The starting design is a nanobody modelled against universal stress protein YxiE from Bacillota.

Target sequence: MLCSKILVAYDGSDLSERSLEKAIEIAQMNAAIEMDILYTVDIPRTPYIVEDAFNSMQASMHQHGDDILAEAKAKLSSIENTFRFFKTEGQASQVILEHAEQHGCDLIVMGSRGLSGVKELLGSVSHHVVQYSSIPVFIVK

Starting nanobody: QVQLVESGGGLVQAGGSLRLSCAASGSIRYIFMRGWYRQAPGKQRELVAAILVNGEKFYADSVKGRFTLSRDNAKNTVYLQMNSLKPEDTAVYYCNVFSRGQYWGQGTQVTVSS

The predicted pose of the binder on its target:
Amino acid sequence: MLCSKILVAYDGSDLSERSLEKAIEIAQMNAAIEMDILYTVDIPRTPYIVEDAFNSMQASMHQHGDDILAEAKAKLSSIENTFRFFKTEGQASQVILEHAEQHGCDLIVMGSRGLSGVKELLGSVSHHVVQYSSIPVFIVK
Amino acid sequence: QVQLVESGGGLVQAGGSLRLSCAASGSIRYIFMRGWYRQAPGKQRELVAAILVNGEKFYADSVKGRFTLSRDNAKNTVYLQMNSLKPEDTAVYYCNVFSRGQYWGQGTQVTVSS
């Protein structure tokens, strides 16, 4: 069996959508494969923002994460595999690596780039995950 | 990559007006907040005005009633209308966009003379 528990890094970008589709294809090979769908809320530490604006921005970021995970849930509604949804605050690459370890994931599926759209082959998050992961990483282009 | 292009700075007499513009280019899919910061020599950078994705606006107390932030989503641009300018408004003004990361413009100088 290729894997038993897939971690899907999902951020609502076109690449993360294709990543979810690929993870579904893998999971459908065996109904016993589980999926963790992870959205990272990366809140900046900016010392110059007033508290009210920061709190409002933070709430908007969390609501956005909820909306994104709801979209992913809709795509998984017809799939017989077990899946779980996570919204976790922190730096994306660190959150992904820590989640995989803490939850016993044995495959990470993620896009080569996130929402930034950089021209490089790998974005900073995927580059860091590939470099430091102790488990296979499936990069979707 | 995200690129922020500021315009509208310059030298103006006290009591005058300026309109700053900040156009964003590149792939910015989810903007949670955008606005303007300023930094005078020897001072900390401070928030001047910000607008959230839901339209909620915030202003520094020192500029309330004089500055107005607006946006044009079709042009992916925010504007800062600065009226009744004072010498203490003299600073470098930085455009800021918060998305999945934080992006800054290069800054535009605003100088308010006596």

Positions are numbered sequentially along each chain, not by an antibody scheme. The nanobody's CDR1 and CDR2 lie against a helical stretch of the target running from D52 to H64. Its framework residues Y37, Q44, R45 and L47 meet the target's loop residues Y48 and V50, while CDR3 reaches the target's P44, M57, M61 and D11.

All structures and outcomes here are computed predictions, plausible but experimentally unverified. Each step makes replacements in the incumbent, the best nanobody up to that point.

## Step 1: CDR1 and CDR3

How should R29Y, M33Y and F98K affect complex formation?

Result: Complex formation is predicted to be disfavoured.

The binder loses R29's salt bridge to target D14, enlarges M33 beside target I49 and M57, and puts a charge where F98 meets target P44, M57 and M61. Any of these could be costly, and the variant's placement is too uncertain to reveal new contacts.

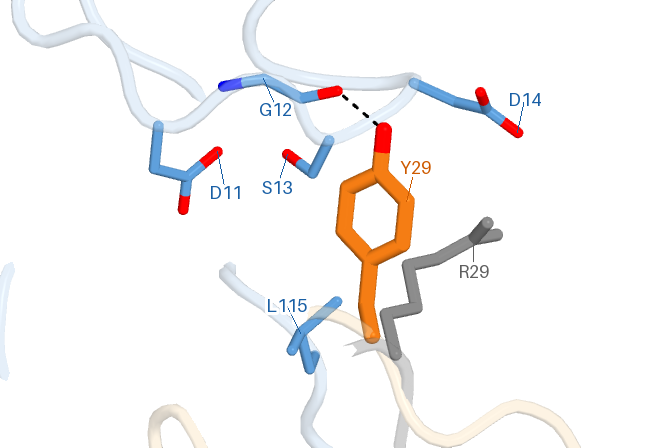
R29Y near target D11, D14 and L115, with the old side chain gray, the new one orange and target residues blue. Here and below, any dashes link polar atoms that lie close in one sampled model; the description keeps to bonds found in a majority of the models.

## Step 2: CDR2 and CDR3

What is the likely effect of L52Y with R100G?

Result: Likely no real change in binding, so the incumbent stays.

Binder L52 rests against target S56 and M57, and binder R100 pairs with target D11. Glycine cannot make that salt bridge, so either the bridge is dispensable or tyrosine compensates. No reliable pose settles which.

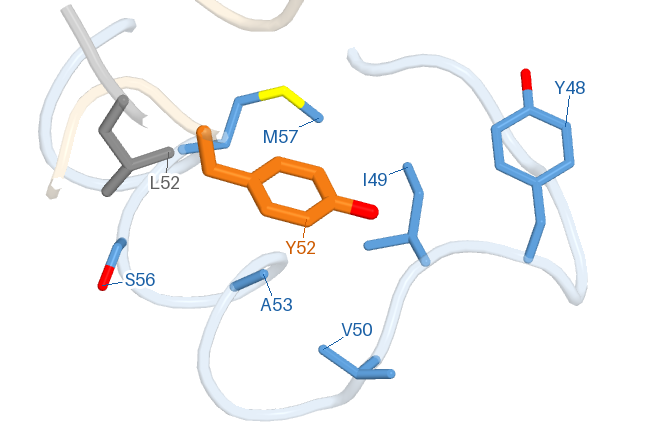
L52Y near target A53, S56 and M57.

## Step 3: CDR1 and CDR2

Say we engineer Y30V and L52H into the binder. Gain, loss or no real change?

Result: A predicted loss.

Valine has less reach than binder Y30, which touches target H64, I68 and L115. Histidine brings polarity beside target M57. Either might weaken nonpolar contact, though the new arrangement is unresolved.

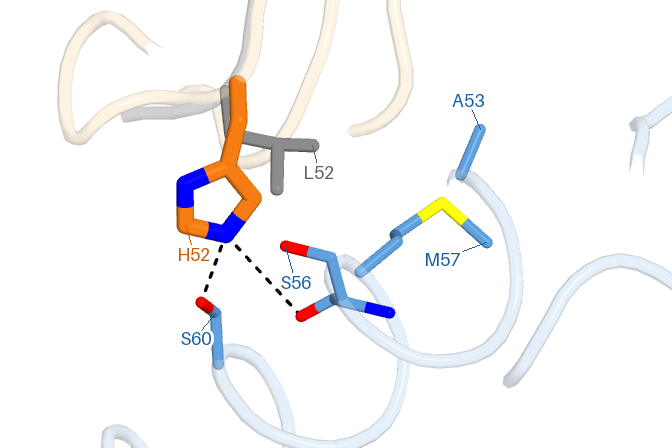
L52H near target S56, M57 and S60.

## Step 4: Positions 30, 98 and 102

Is binding diminished in the Y30N, F98L, Q102E variant?

Result: Yes, predicted binding is diminished.

The binder gives up rings at both 30 and 98, and gains a negative charge where Q102 grazes target P44 and T46. Reduced cover of the target's nonpolar surface is a plausible cause, without a trustworthy pose to confirm it.

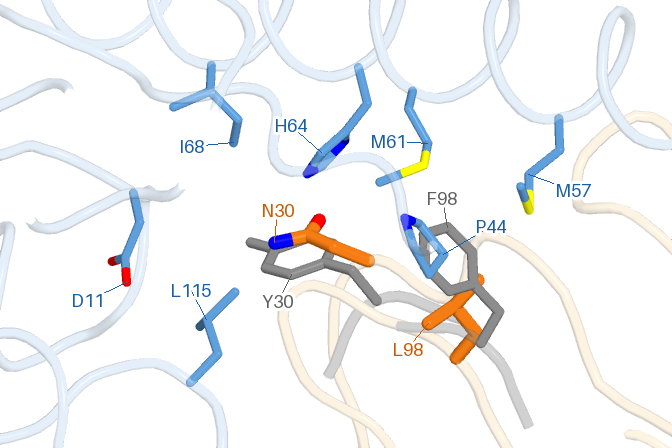
F98L and Y30N with target P44, M57, M61, H64 and I68.

## Step 5: Positions 32 and 52

Does the F32Q, L52H variant gain or lose affinity?

Result: It is expected to lose affinity.

Binder F32 lies against target M61 and H64. Both replacements put polar groups beside the target's methionines, which generally suit greasy neighbours. L52H has now appeared in two losses, but never alone, and this variant's contacts are uncertain too.

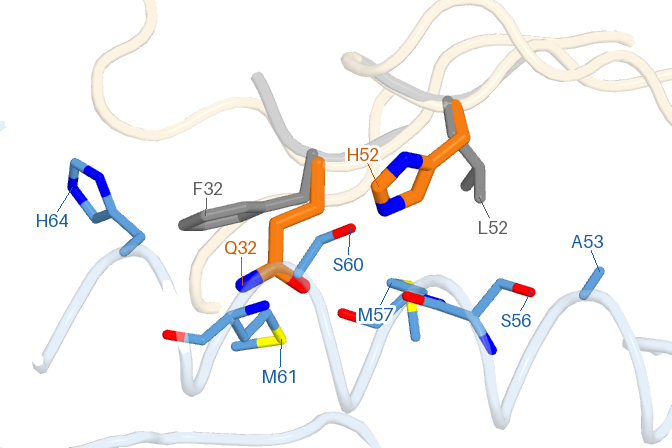
F32Q and L52H, overlaid on the earlier design's pose, with target S56, M57, M61 and H64.

## Step 6: Positions 29, 32 and 98

If R29W, F32L and F98K are the only differences from the incumbent, does binding stay the same?

Result: No, it is predicted to decrease.

The binder loses its salt bridge to target D14 and both phenylalanines touching target M61. The model cannot seat this variant confidently, although sharing F98K with step 1 makes lysine a suspect.

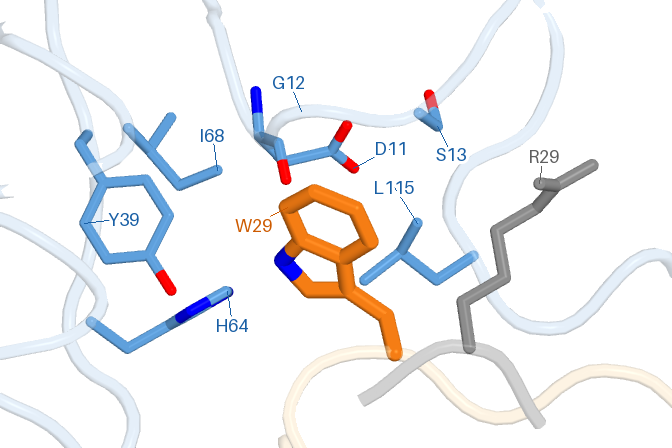
R29W, overlaid on the earlier design's pose, near target D11, S13 and L115.

## Step 7: All three CDRs

What do F32Q, V53L and Y103Q do to complex formation?

Result: They are predicted to disfavour it.

Binder V53 only brushes target S60, as binder Y103 does target S116. Losing F32's fuller contact with target M61 and H64 therefore seems the likelier cause, an inference from the old contacts alone.

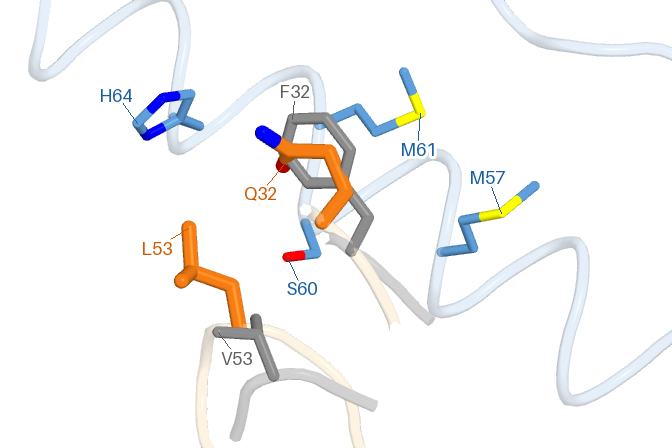
F32Q and V53L with target S60, M61 and H64.

## Step 8: Positions 30, 53 and 102

What is the likely effect of Y30N, V53I and Q102E?

Result: Likely no real change in binding, and none is kept.

This resembles step 4, except that the binder retains F98 and gains a larger side chain beside target S60. Perhaps F98L causes the earlier loss, or V53I offsets a cost here. The pose is too doubtful to say.

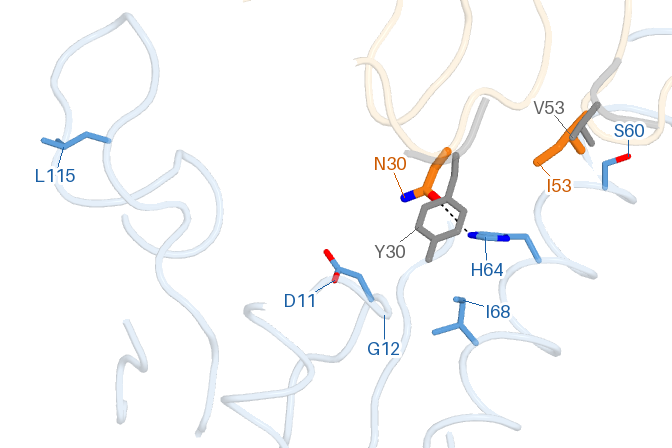
Y30N and V53I with target S60, H64, I68 and L115.

## Step 9: Position 56

Suppose we introduce E56S alone. Gain, loss or no real change?

Result: A computed loss.

Binder E56, in CDR2, only skims the target's own S56. Serine is shorter and uncharged, but with no dependable new pose, this faint contact does not explain the outcome.

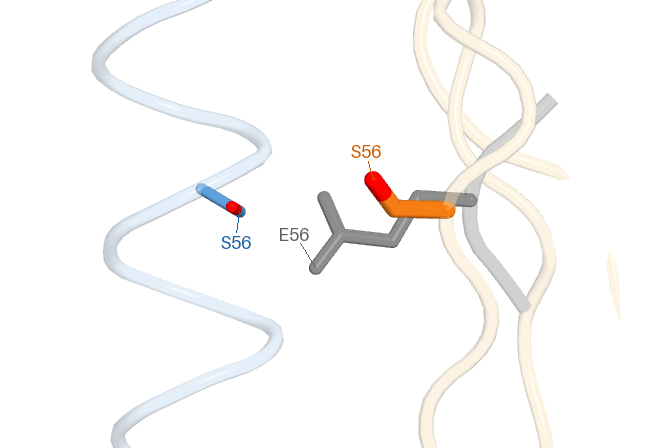
Binder replacement E56S beside target S56.

## Step 10: Positions 29, 58 and 98

Is binding diminished by R29K, F58Y and F98M?

Result: Yes, the prediction is weaker binding.

Lysine keeps the positive charge facing target D14, and tyrosine keeps the ring beside target D52, A53 and S56. Methionine trades the binder's flat F98 ring for a flexible chain, perhaps the greater disturbance, though the resulting contacts are unknown.

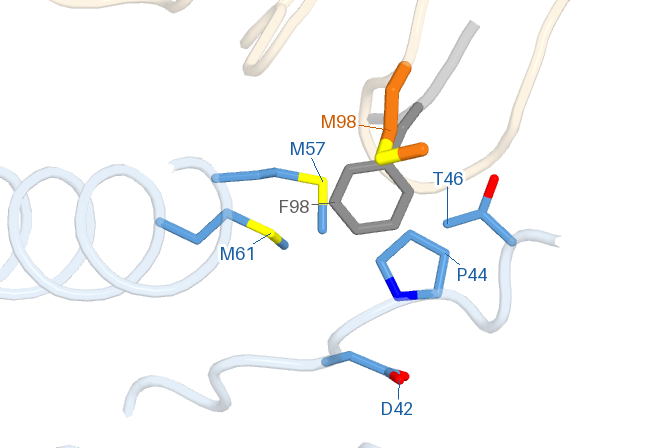
F98M among target P44, T46, M57 and M61.

## Step 11: Positions 29 and 52

Does the R29V, L52F variant gain or lose affinity?

Result: Neither; predicted affinity is about conserved, and the incumbent stands.

Valine cannot pair with target D14, so that salt bridge appears nonessential in this combination. As in step 2, a six-membered ring at binder position 52 seems tolerated, although its fit is unresolved.

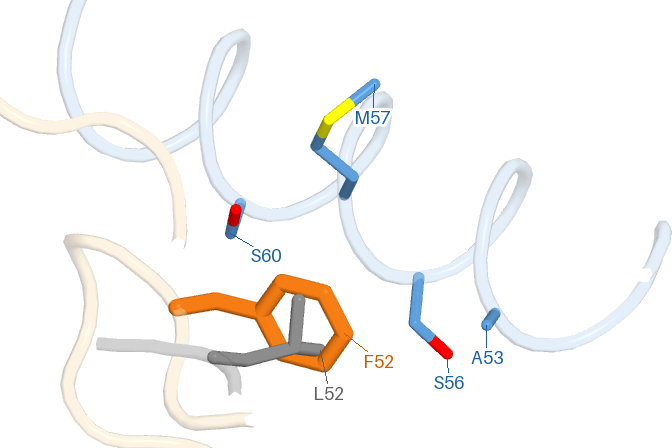
L52F near target S56, M57 and S60.

## Step 12: Positions 32, 98 and 103

With F32L, F98I and Y103D, does binding remain the same?

Result: No, it is expected to decrease.

Leucine and isoleucine keep the binder nonpolar beside target M57 and M61, which hints that ring shape matters too. However, Y103D also adds a charge near target S116, and no firm pose separates these effects.

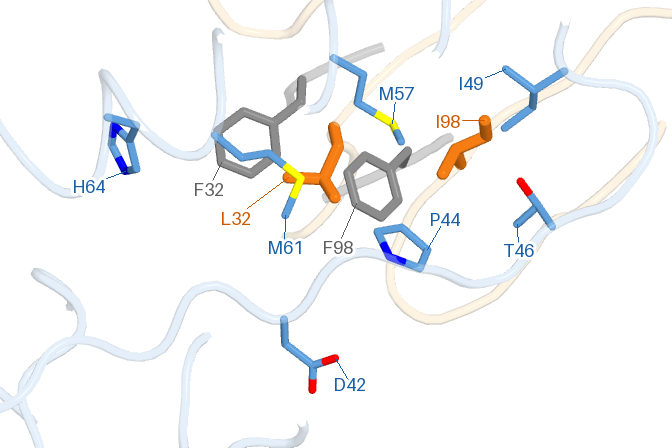
F98I and F32L with target P44, M57, M61 and H64.

## Step 13: Position 33

How should M33G affect complex formation?

Result: Complex formation is predicted to be disfavoured.

Binder M33 nestles against target I49 and M57. Glycine removes that side chain and loosens the backbone, so a gap or a floppier CDR1 could be responsible. The variant's position is uncertain.

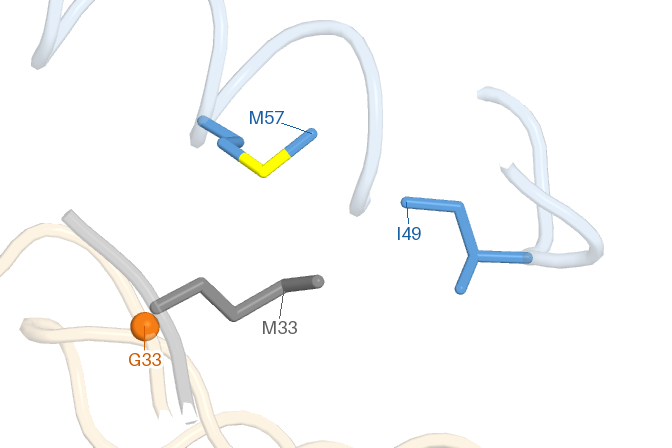
M33G beside target I49 and M57.

## Step 14: Within CDR2

What is the likely effect of L52F, V53I and F58Y?

Result: Likely a gain in binding. This variant becomes the incumbent.

Binder F52 keeps target S56 and M57 and adds S60. Binder I53 settles against target S60 and H64, while Y58 keeps target A53 and exchanges D52 and S56 for V50. Elsewhere, binder N54 meets target S60 and W104 meets target Y48, but R100's salt bridge to target D11 disappears. Fuller cover of the helix may explain the gain, though no single replacement can be credited.

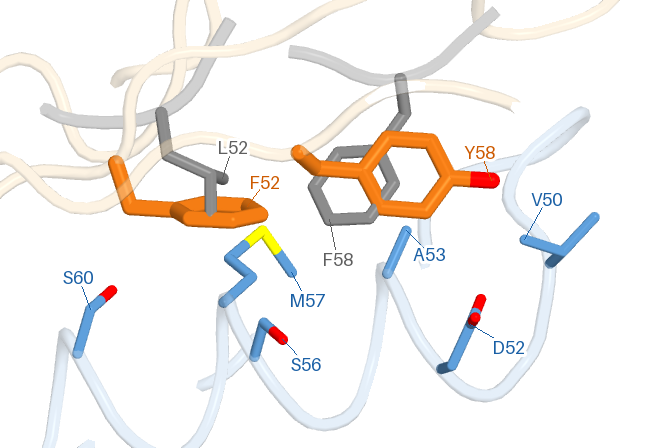
L52F and F58Y with target V50, A53, S56, M57 and S60.

## Step 15: Positions 32, 33 and 102

Say we add F32L, M33K and Q102F. Gain, loss or no real change?

Result: A large predicted loss.

The binder loses its ring against target M61, gains a charge beside target I49 and M57, and adds bulk near target T46 and P47. Burying lysine among nonpolar groups could be especially costly, but it is not tested alone and the pose is unreliable.

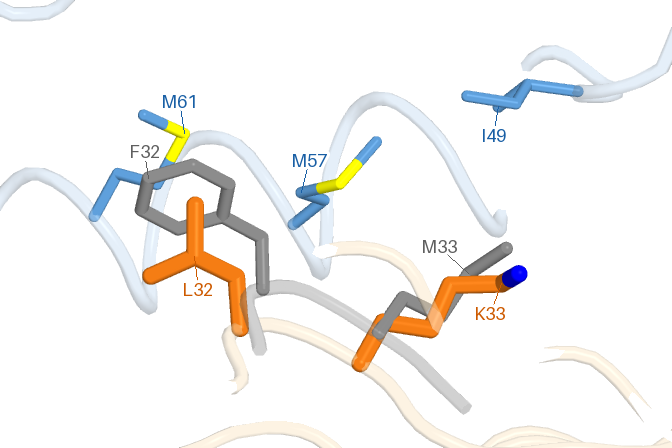
F32L and M33K with target I49, M57 and M61.

## Step 16: Position 98

Is binding diminished in the F98Y variant?

Result: No, it is predicted to be about the same, and F98 stays.

Binder F98 now touches target P44, T46 and M57, whereas tyrosine retains only P44. Keeping a ring against the proline may be enough, which would fit the losses in every variant lacking a ring here.

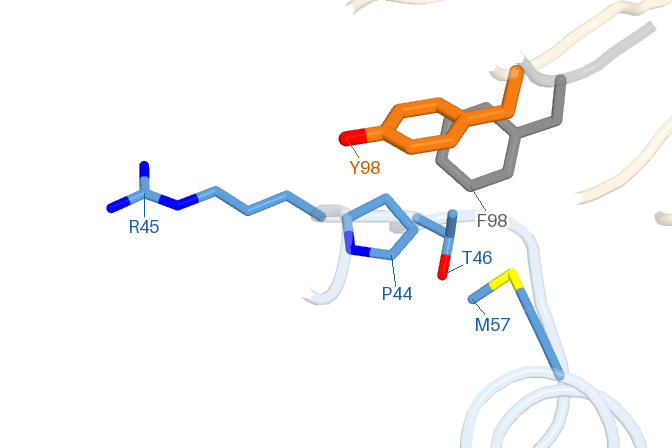
F98Y near target P44, T46 and M57.

## Step 17: Position 54

Does the N54A variant gain or lose affinity?

Result: It gains greatly in predicted affinity and becomes the incumbent.

Binder N54, in CDR2, rests on target S60. Alanine keeps that contact, adds target Q63 and H64, and hydrogen-bonds to S60 through its backbone. The smaller side chain probably lets the loop sit closer to the helix. Binder F32 also gains target P44, I53 gains target M61, and Y37 hydrogen-bonds to the backbone of target Y48, while M33 leaves target M57.

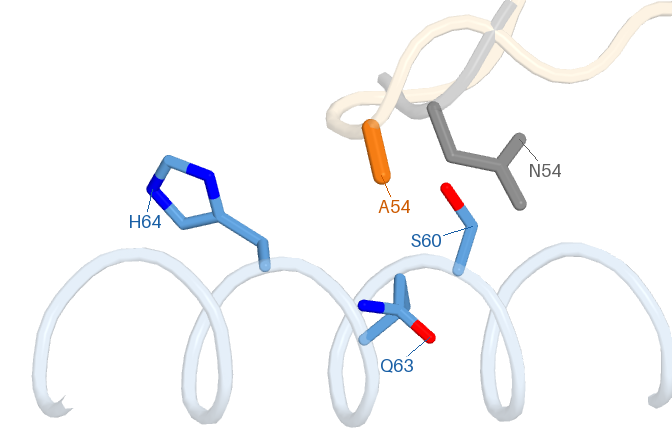
N54A beside target S60, Q63 and H64.

## Step 18: Positions 32 and 56

If F32Y and E56S are the only differences from the incumbent, does binding stay the same?

Result: No, it is predicted to increase, and both are kept.

Binder Y32 preserves the ring's contacts with target P44, M57 and M61. Serine gives up the hydrogen bond that binder E56 now makes to target S60, and only grazes the helix. These contacts do not explain the gain. E56S alone is unfavourable in step 9, so either its effect depends on the altered CDR2 or F32Y outweighs it.

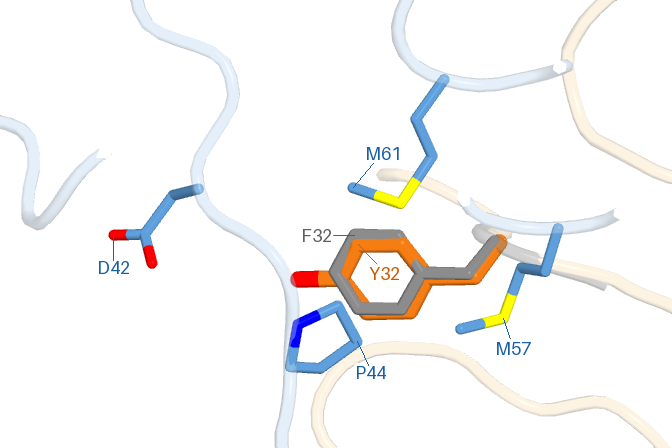
F32Y near target P44, M57 and M61.

## The resulting design

The best design overall comes from step 18 and carries F32Y, L52F, V53I, N54A, E56S and F58Y. Its interface is modelled with confidence, and it is predicted to bind far better than the start.

Final nanobody: QVQLVESGGGLVQAGGSLRLSCAASGSIRYIYMRGWYRQAPGKQRELVAAIFIAGSKYYADSVKGRFTLSRDNAKNTVYLQMNSLKPEDTAVYYCNVFSRGQYWGQGTQVTVSS

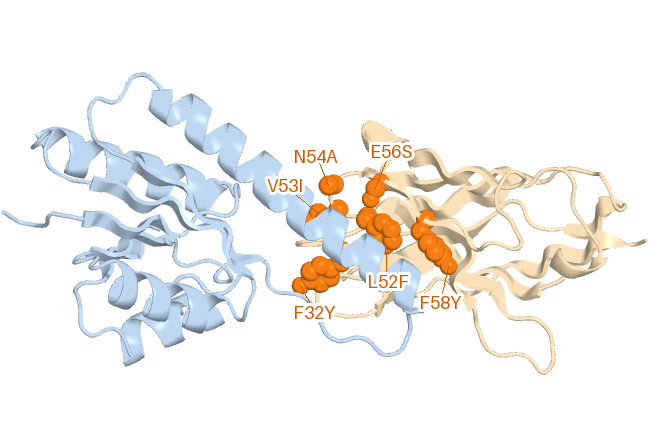
The whole final complex, with the target pale blue, the binder pale orange and side chains that differ from the start as orange spheres.

## What does this target want from a binder?

The predictions favour close cover of the target's helix from CDR2. Binder F52 and I53 supply nonpolar bulk around target M57, S60 and M61, with Y58 beside target D52 and A53. The clearest single gain is a small alanine at binder position 54, whose backbone, like I53's, hydrogen-bonds to target S60.

They also favour aromatic rings at binder positions 32 and 98, facing target P44 and M57, and methionine at 33 against target I49. Hydrogen bonds complete the modelled interface, from binder Y30 to target D11, Y37 to the backbone of target Y48, and Q102 to target T46. The starting salt bridges appear less important.

The predictions argue against glycine at binder position 33. With less certainty, since these changes come only in combinations, they also disfavour losing the rings at 32 or 98, lysine at 33 or 98, and histidine at 52.